Researcher: Which surface of the target does this minibinder cover?

Modeller: It covers a largely helical patch of MipZ, the division plane positioning ATPase from Enterobacteriaceae, where hydrophobic side chains lie among charged and polar ones. The structures and binding outcomes here are all computed estimates, and none has been measured.

Researcher: The target sequence is: MAILAVGNGKGGVGKTTTSFNIVCELKPQRVIDIDISGGISICNNFRDDGKKLPITIPQTTEELIELLKTGDEPDSLVIVDCGGFDSQFTRIALAAADLIIAPTNETFFDLVGAREFNQTLQEISQQVGREIYGHMFFCKVPASKKHYPNMQDMVEHSTNLKLLESRVSALNEHHINQFRGLGVTELPATAYSRAGKEIRALCAEIKSLLQHQ

The starting binder, 68 residues long, is: MFDWAIVFAPDDDEEIYRKAMKHLNLRIARVYLLVYTLNANTEKNRRIVEVLKRAVREHEKEEARARQ

A model of the two together, with the target as the first chain:
């Protein structure tokens, strides 16, 4: 029983594609879509009938809270695809989550976004009386590049941010199955590619972190 | 949903607030604490915040005892 929140990054960071791939790999009992773009819900509409993911877009705070309560059910995984850090729905999801992950890249605006995210997590931590950590991961990055000293330093000196080992490279395989409503790990042609391996590694790291609860 | 009886209860009726808290676990109590803190624009909501703070502290004590 767990709640995973996928935090929003700056535009173009690949959150929607990566969130959809995570959902397709982890097969949660419920997905809560609170990103205003609705990207993962749009992807889900292209899935075959009978294979739809259990994605819900809550319309009210009360509906969101009732959906989050299902994360306390035995053997249950709930994934929340978050919107902007200032939205009340996003703040509720961050407060309820057992693990928070957020994609980032290396640009100046990614650094600005990480600073804002850290401050939002600090505010929520203060408001609910527990420390809440965001686990950043590099997304849509070149496959060969390993070092991102500016973002690594920002995270290291942030009180409420951590950095995952896993990374998601800028590879076409991450999104080419979306025309069929499928994630990268759902077809053999992409499941055993580098992109498929990256998503499985990320999901394995997520599961490992959730087990330490 | 969160027990709406808290919203309509007389301000000094702690027993109704305590009954509502019995149905909340620590996760959900913290969520309601966040929601009411963000909306602490009336005296009623500010009182609900104080009830929820107490509930969160009680849940935390229970979890600490269960660990040791």
């Amino acid at each position: 029983m767990a709640i995973l929140a996928v935090g929003n990054g700056k535009g173009g960071v690949g959150k929607t594609t990566t969130s959809f791939n995570i959902v397709c790999e982890l097969k949660p009992q419920r997905v809560i879509d609170i990103d205003i773009s609705g990207g993962i819900s749009i992807c889900n509409n292209f899935r075959d009938d009978g294979k739809k993911l259990p994605i819900t877009i809550p319309q009210t705070t009360e509906e969101l809270i009732e959906l989050l309560k299902t994360g306390d059910e035995p053997d249950s995984l709930v994934i929340v695809d978050c919107g902007g850090f200032d939205s009340q729905f996003t703040r509720i999801a961050l407060a309820a989550a057992d693990l928070i992950i957020a994609p980032t890249n290396e640009t100046f605006f990614d650094l600005v976004g990480a600073r804002e995210f850290n401050q939002t997590l600090q505010e929520i931590s203060q408001q609910v009386g527990r420390e809440i950590y965001g686990h950043m991961f590099f997304c849509k990055v070149p496959a060969s590049k390993k070092h991102y000293p500016n973002m690594q330093d920002m995270v290291e000196h942030s009180t409420n941010l951590k950095l995952l080992e896993s990374r998601v490279s800028a590879l076409n395989e991450h999104h080419i199955n979306q025309f069929r409503g499928l994630g990268v790990t759902e077809l053999p042609a992409t499941a055993y590619s580098r992109a498929g391996k990256e998503i499985r590694a990320l999901c394995a790291e997520i599961k490992s972190l959730l087990q330490h609860q | 949903m969160f027990d709406w009886a808290i919203v309509f209860a007389p301000d000094d009726d702690e027993e109704i607030y305590r009954k509502a808290m019995k149905h909340l676990n620590l996760r959900i109590a913290r969520v309601y604490l966040l929601v009411y803190t963000l909306n602490a624009n009336t005296e009623k909501n500010r009182r609900i915040v104080e009830v929820l703070k107490r509930a969160v502290r009680e849940h935390e004590k229970e979890e600490a005892r269960a660990r040791q």

Each step edits the working design, the best binder so far. What does L34F do?

Modeller: The calculation strongly disfavors it. L34, on the binder's third helix, nestles among target R91, I92, Q127 and V128. With phenylalanine there is no reliable bound arrangement, perhaps because the ring is too bulky for that space.

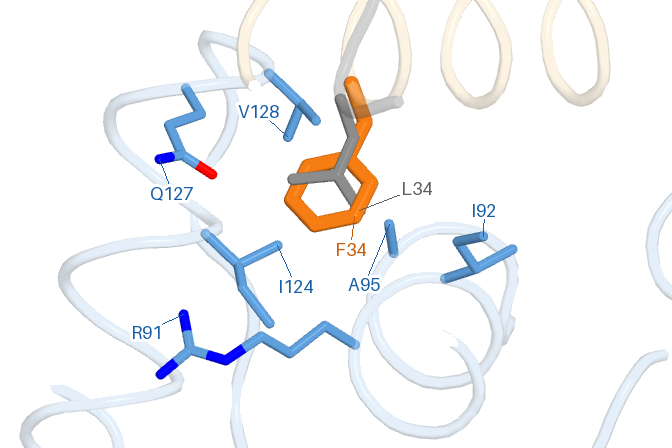
L34F is shown near target R91, I92, Q127 and V128, with the old side chain gray, the new one orange and target residues blue. These views use one predicted model apiece and draw its polar contacts as dashes; the discussion ignores those that don't recur across predictions.

Researcher: What about R30K?

Modeller: It is predicted to be very harmful. Binder R30, on the same helix, lies against target V128 and R130, despite sharing the latter's charge. Lysine keeps that charge, yet the binder's placement becomes uncertain, suggesting that arginine's reach or flat end group matters.

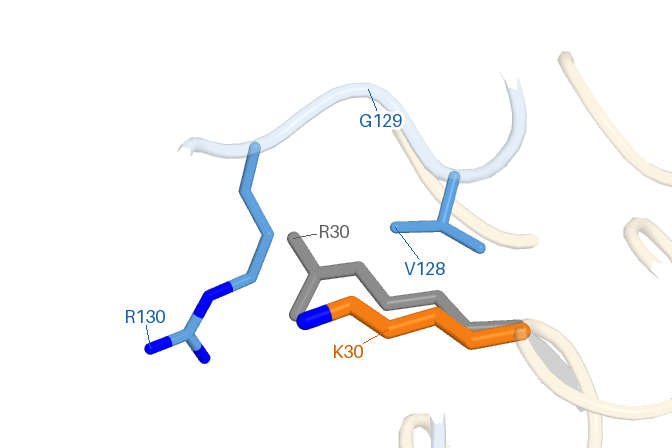
R30K is shown with target V128, G129 and R130.

Researcher: And M21R?

Modeller: This edit is favored and enters the working design. Position 21 is on the binder's second helix, where neither methionine nor arginine keeps a consistent contact with the target, so the contacts do not explain the gain.

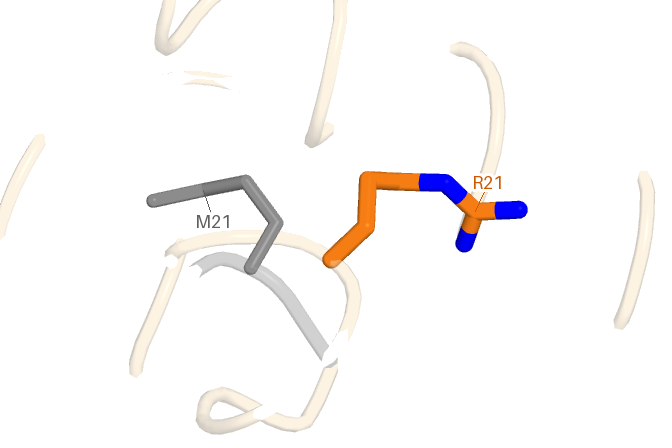
M21R is shown with no target residue near enough to draw.

Researcher: How does R27N fare?

Modeller: It is heavily disfavored. From the third helix, binder R27 forms salt bridges with target D72 and D98, rests against I3 and A96, and hydrogen bonds to the A96 backbone. Short, neutral asparagine cannot make salt bridges, which may be why no dependable complex emerges.

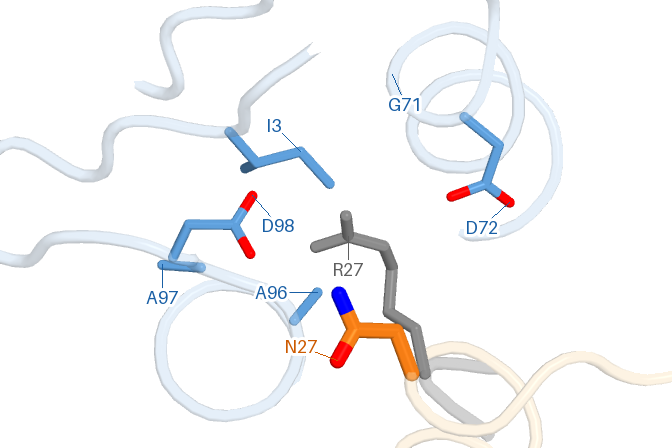
R27N is shown with target I3, D72, A96 and D98.

Researcher: What happens with Y32R?

Modeller: The prediction is of large harm. Binder Y32, also on the third helix, covers target I65, whereas the arginine variant cannot be placed with confidence. A flexible, charged side chain is probably a poor partner for isoleucine.

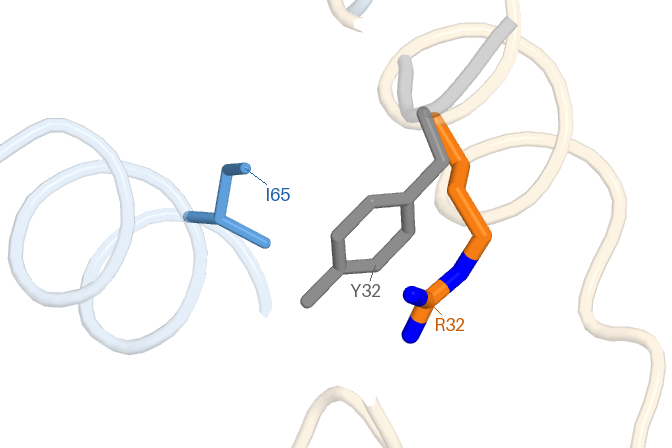
Y32R is shown beside target I65.

Researcher: And E60W?

Modeller: It is strongly disfavored. E60, on the binder's fourth helix, only grazes target G129, and tryptophan leaves the docking unresolved. There may be too little room for a large ring beside that target loop.

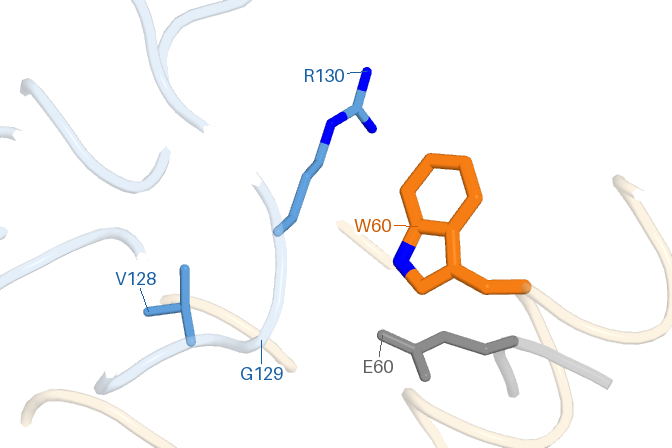
E60W is shown with target V128, G129 and R130.

Researcher: What does N39Y do?

Modeller: It is predicted to do substantial harm. N39, on the binder's third helix, hydrogen bonds to target Q88. No trustworthy binding mode appears with tyrosine, which may be too long to replace the small amide in that pairing.

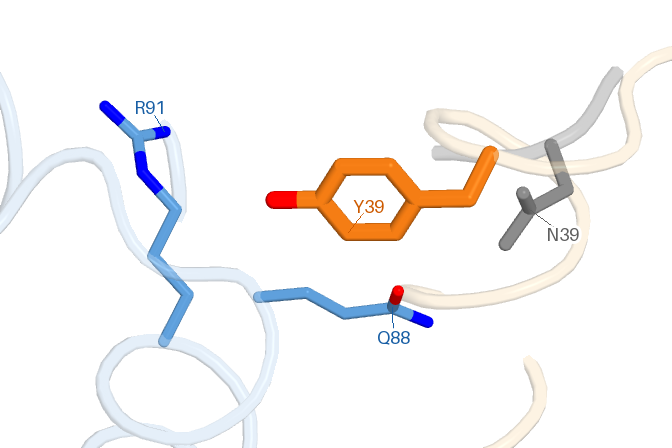
N39Y is shown with target Q88 and R91.

Researcher: How about V35D?

Modeller: The calculation sharply disfavors it. Binder V35 presses from the third helix onto target I92, while the aspartate variant has no clear placement. Burying a charge against a hydrophobic side chain is the likely cost.

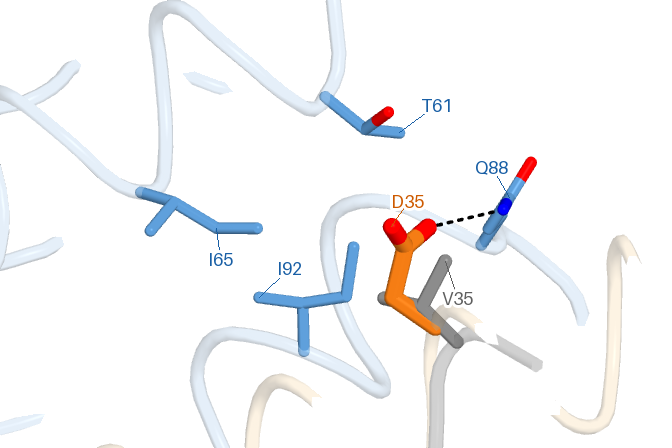
V35D is shown with target T61, I65, Q88 and I92.

Researcher: And L33E?

Modeller: This is predicted to be very harmful too. Binder L33, on the same helix, leans on target V128. With glutamate the complex is uncertain, plausibly because a carboxylate cannot replace that nonpolar contact.

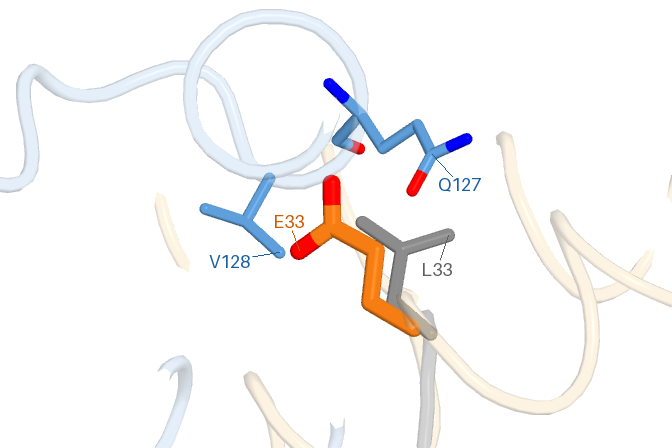
L33E is shown with target Q127 and V128.

Researcher: What comes of R30G?

Modeller: It is strongly disfavored. Glycine removes the side chain that meets target V128 and R130, and no convincing arrangement remains. Although it ends the pairing of like charges, it may also loosen the helix. Taken with R30K, this points to a need for arginine's particular shape.

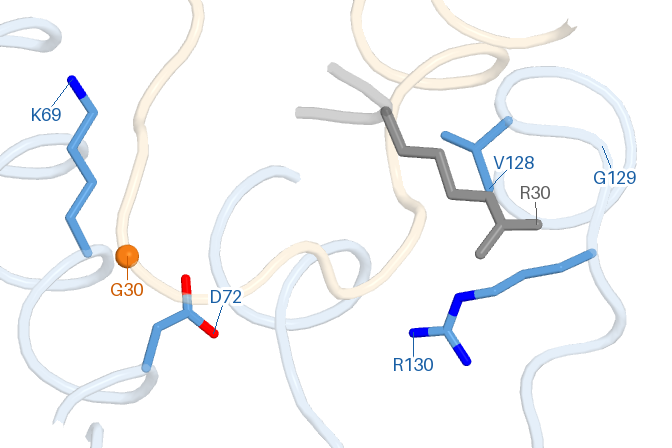
R30G, laid onto the earlier design's pose, is shown with target V128, G129 and R130.

Researcher: What about E60A?

Modeller: It is predicted to be helpful, and joins M21R in the working design. Glutamate's faint touch on target G129 gives way to no persistent contact. Given the tryptophan result, a small, helix-friendly residue may simply avoid crowding this edge of the interface.

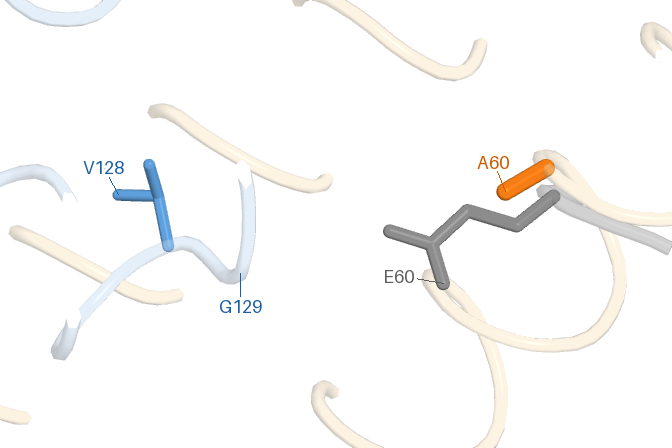
E60A is shown with target V128 and G129.

Researcher: How does L33E fare in this background?

Modeller: It is again heavily disfavored. Leucine now lies against both target Q127 and V128, whereas glutamate only skims them. Binder R27 also loses its packing against target D72, so the disturbance seems to spread along the helix.

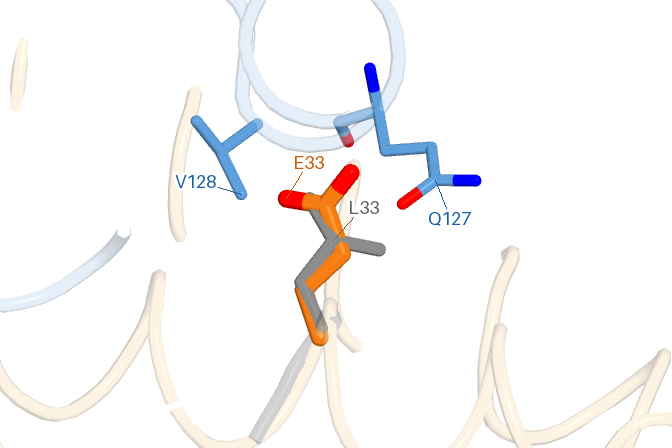
L33E is shown beside target Q127 and V128.

Researcher: And L33Y?

Modeller: Large harm is predicted. Tyrosine keeps the contact with target Q127 but loses V128, which binder L34 also lets go. Binder V35 gains target T61, but that apparently cannot make up for the lost hydrophobic packing.

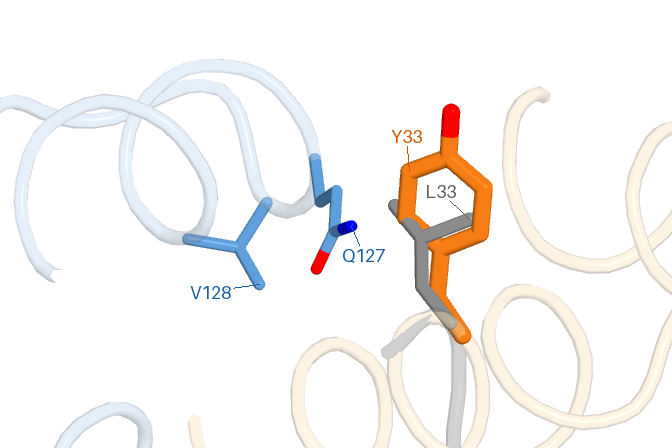
L33Y is shown with target Q127 and V128.

Researcher: What does L34F do in the current working design?

Modeller: It remains strongly disfavored. Here leucine is surrounded by target R91, I92, I124, Q127 and V128, and phenylalanine again leaves the binder's position in doubt. Both steps with this edit suggest a snug pocket.

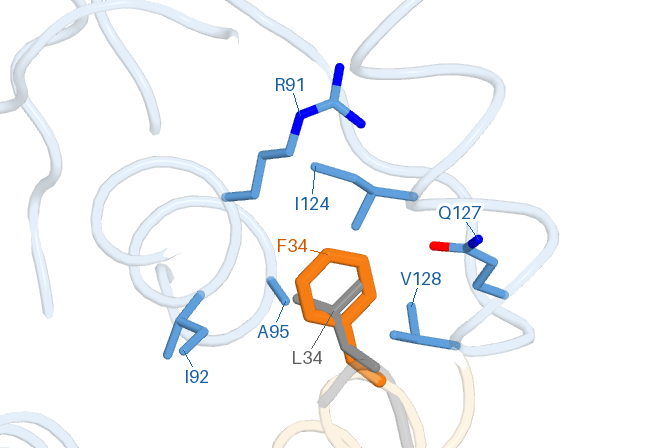
L34F is shown with target R91, I92, I124, Q127 and V128.

Researcher: How about Y32W?

Modeller: The calculation favors it, so it is carried forward with M21R and E60A. Tryptophan keeps tyrosine's contact with target I65, and its broader ring may cover that residue better. Elsewhere, binder M1 gains a contact with target E62 and binder V35 with target T61, which may also contribute.

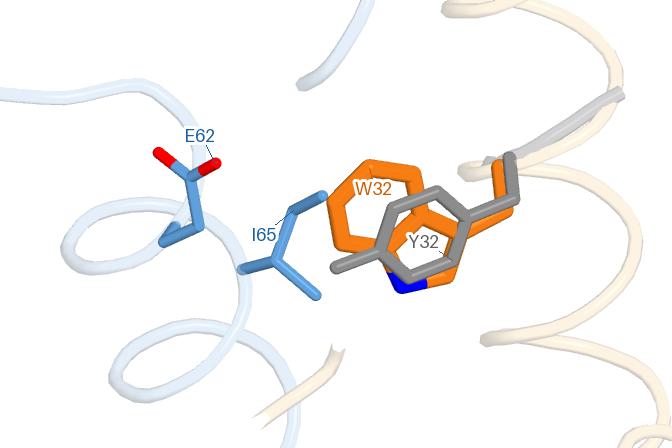
Y32W is shown with target E62 and I65.

Researcher: And L33F?

Modeller: It is predicted to be highly harmful. Leucine sits against target V128, but the phenylalanine variant has no reliable docking. Since glutamate and tyrosine also fare badly, the site seems to need leucine's shape as well as its hydrophobicity.

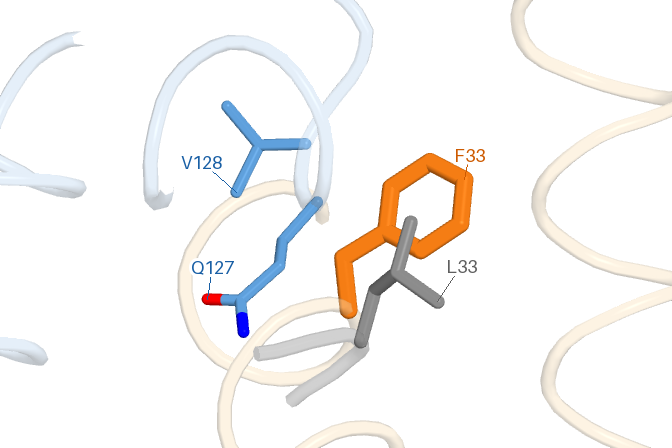
L33F is shown with target Q127 and V128.

Researcher: What happens with F2H?

Modeller: It is predicted to be harmless but no real gain, so the working design keeps F2. In this loop at the binder's N terminus, phenylalanine just brushes target E66, while histidine settles against it. Binder D3 gains a salt bridge to target K69, but binder M1 loses target E62, E63 and E66. These changes may cancel out.

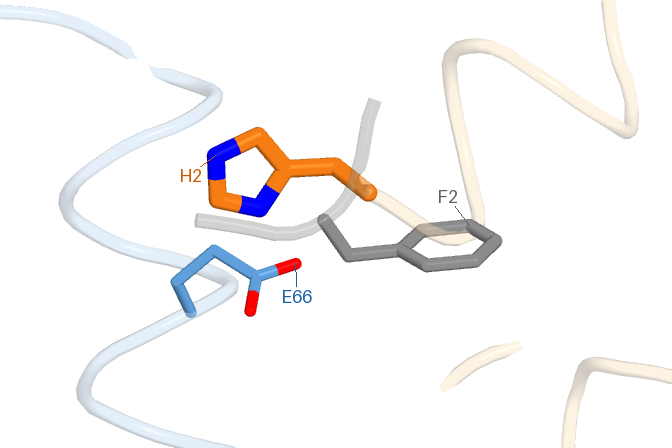
F2H is shown beside target E66.

Researcher: And V31F?

Modeller: It is sharply disfavored. V31, on the binder's third helix, fits against target I65 and A96. With phenylalanine the bound arrangement is unclear, probably because the ring crowds a closely packed spot.

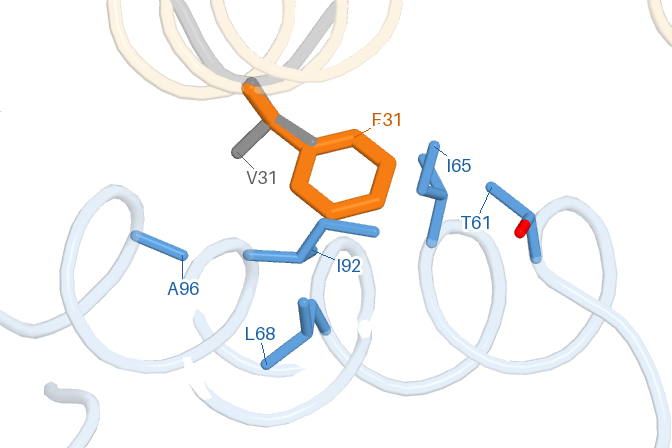
V31F, laid onto the earlier design's pose, is shown with target I65, L68, I92 and A96.

Researcher: Which design ranks best overall?

Modeller: The one carrying M21R, E60A and Y32W, which the calculation favors far above the start and models with a confident interface. Its sequence is: MFDWAIVFAPDDDEEIYRKARKHLNLRIARVWLLVYTLNANTEKNRRIVEVLKRAVREHAKEEARARQ

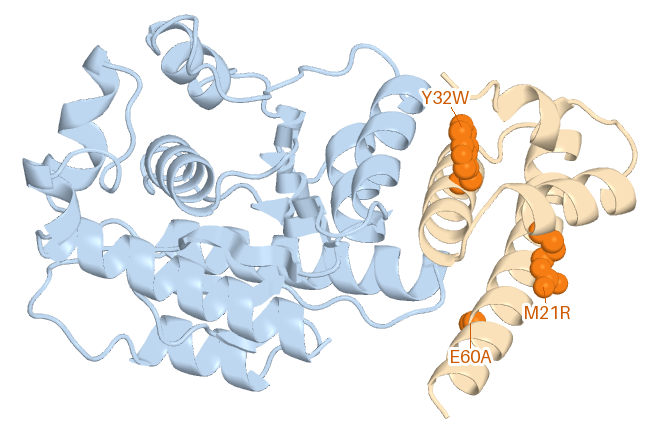
The whole final complex is shown with the target pale blue, the binder pale orange and the side chains changed by M21R, Y32W and E60A as orange spheres.

Researcher: What does this target want from a binder?

Modeller: The predictions favor an interface carried by the binder's third helix, with closely fitted aliphatic side chains: V31 against target I65 and A96, L33 against V128, L34 in the pocket around I92 and V128, and V35 against T61 and I92. Binder position 32 suits an aromatic ring over target I65, preferably tryptophan.

Around that core, they favor binder R27 for salt bridges to target D72 and D98, binder R30 for packing against target V128 and hydrogen bonding to its backbone, and binder N39 for a hydrogen bond to target Q88. Small alanine is preferred at binder position 60, and arginine at 21 for reasons the contacts leave open.

They argue against aromatic rings at binder positions 31, 33, 34, 39 and 60, acidic side chains at 33 and 35, arginine at 32, and shorter replacements for the arginines at 27 and 30.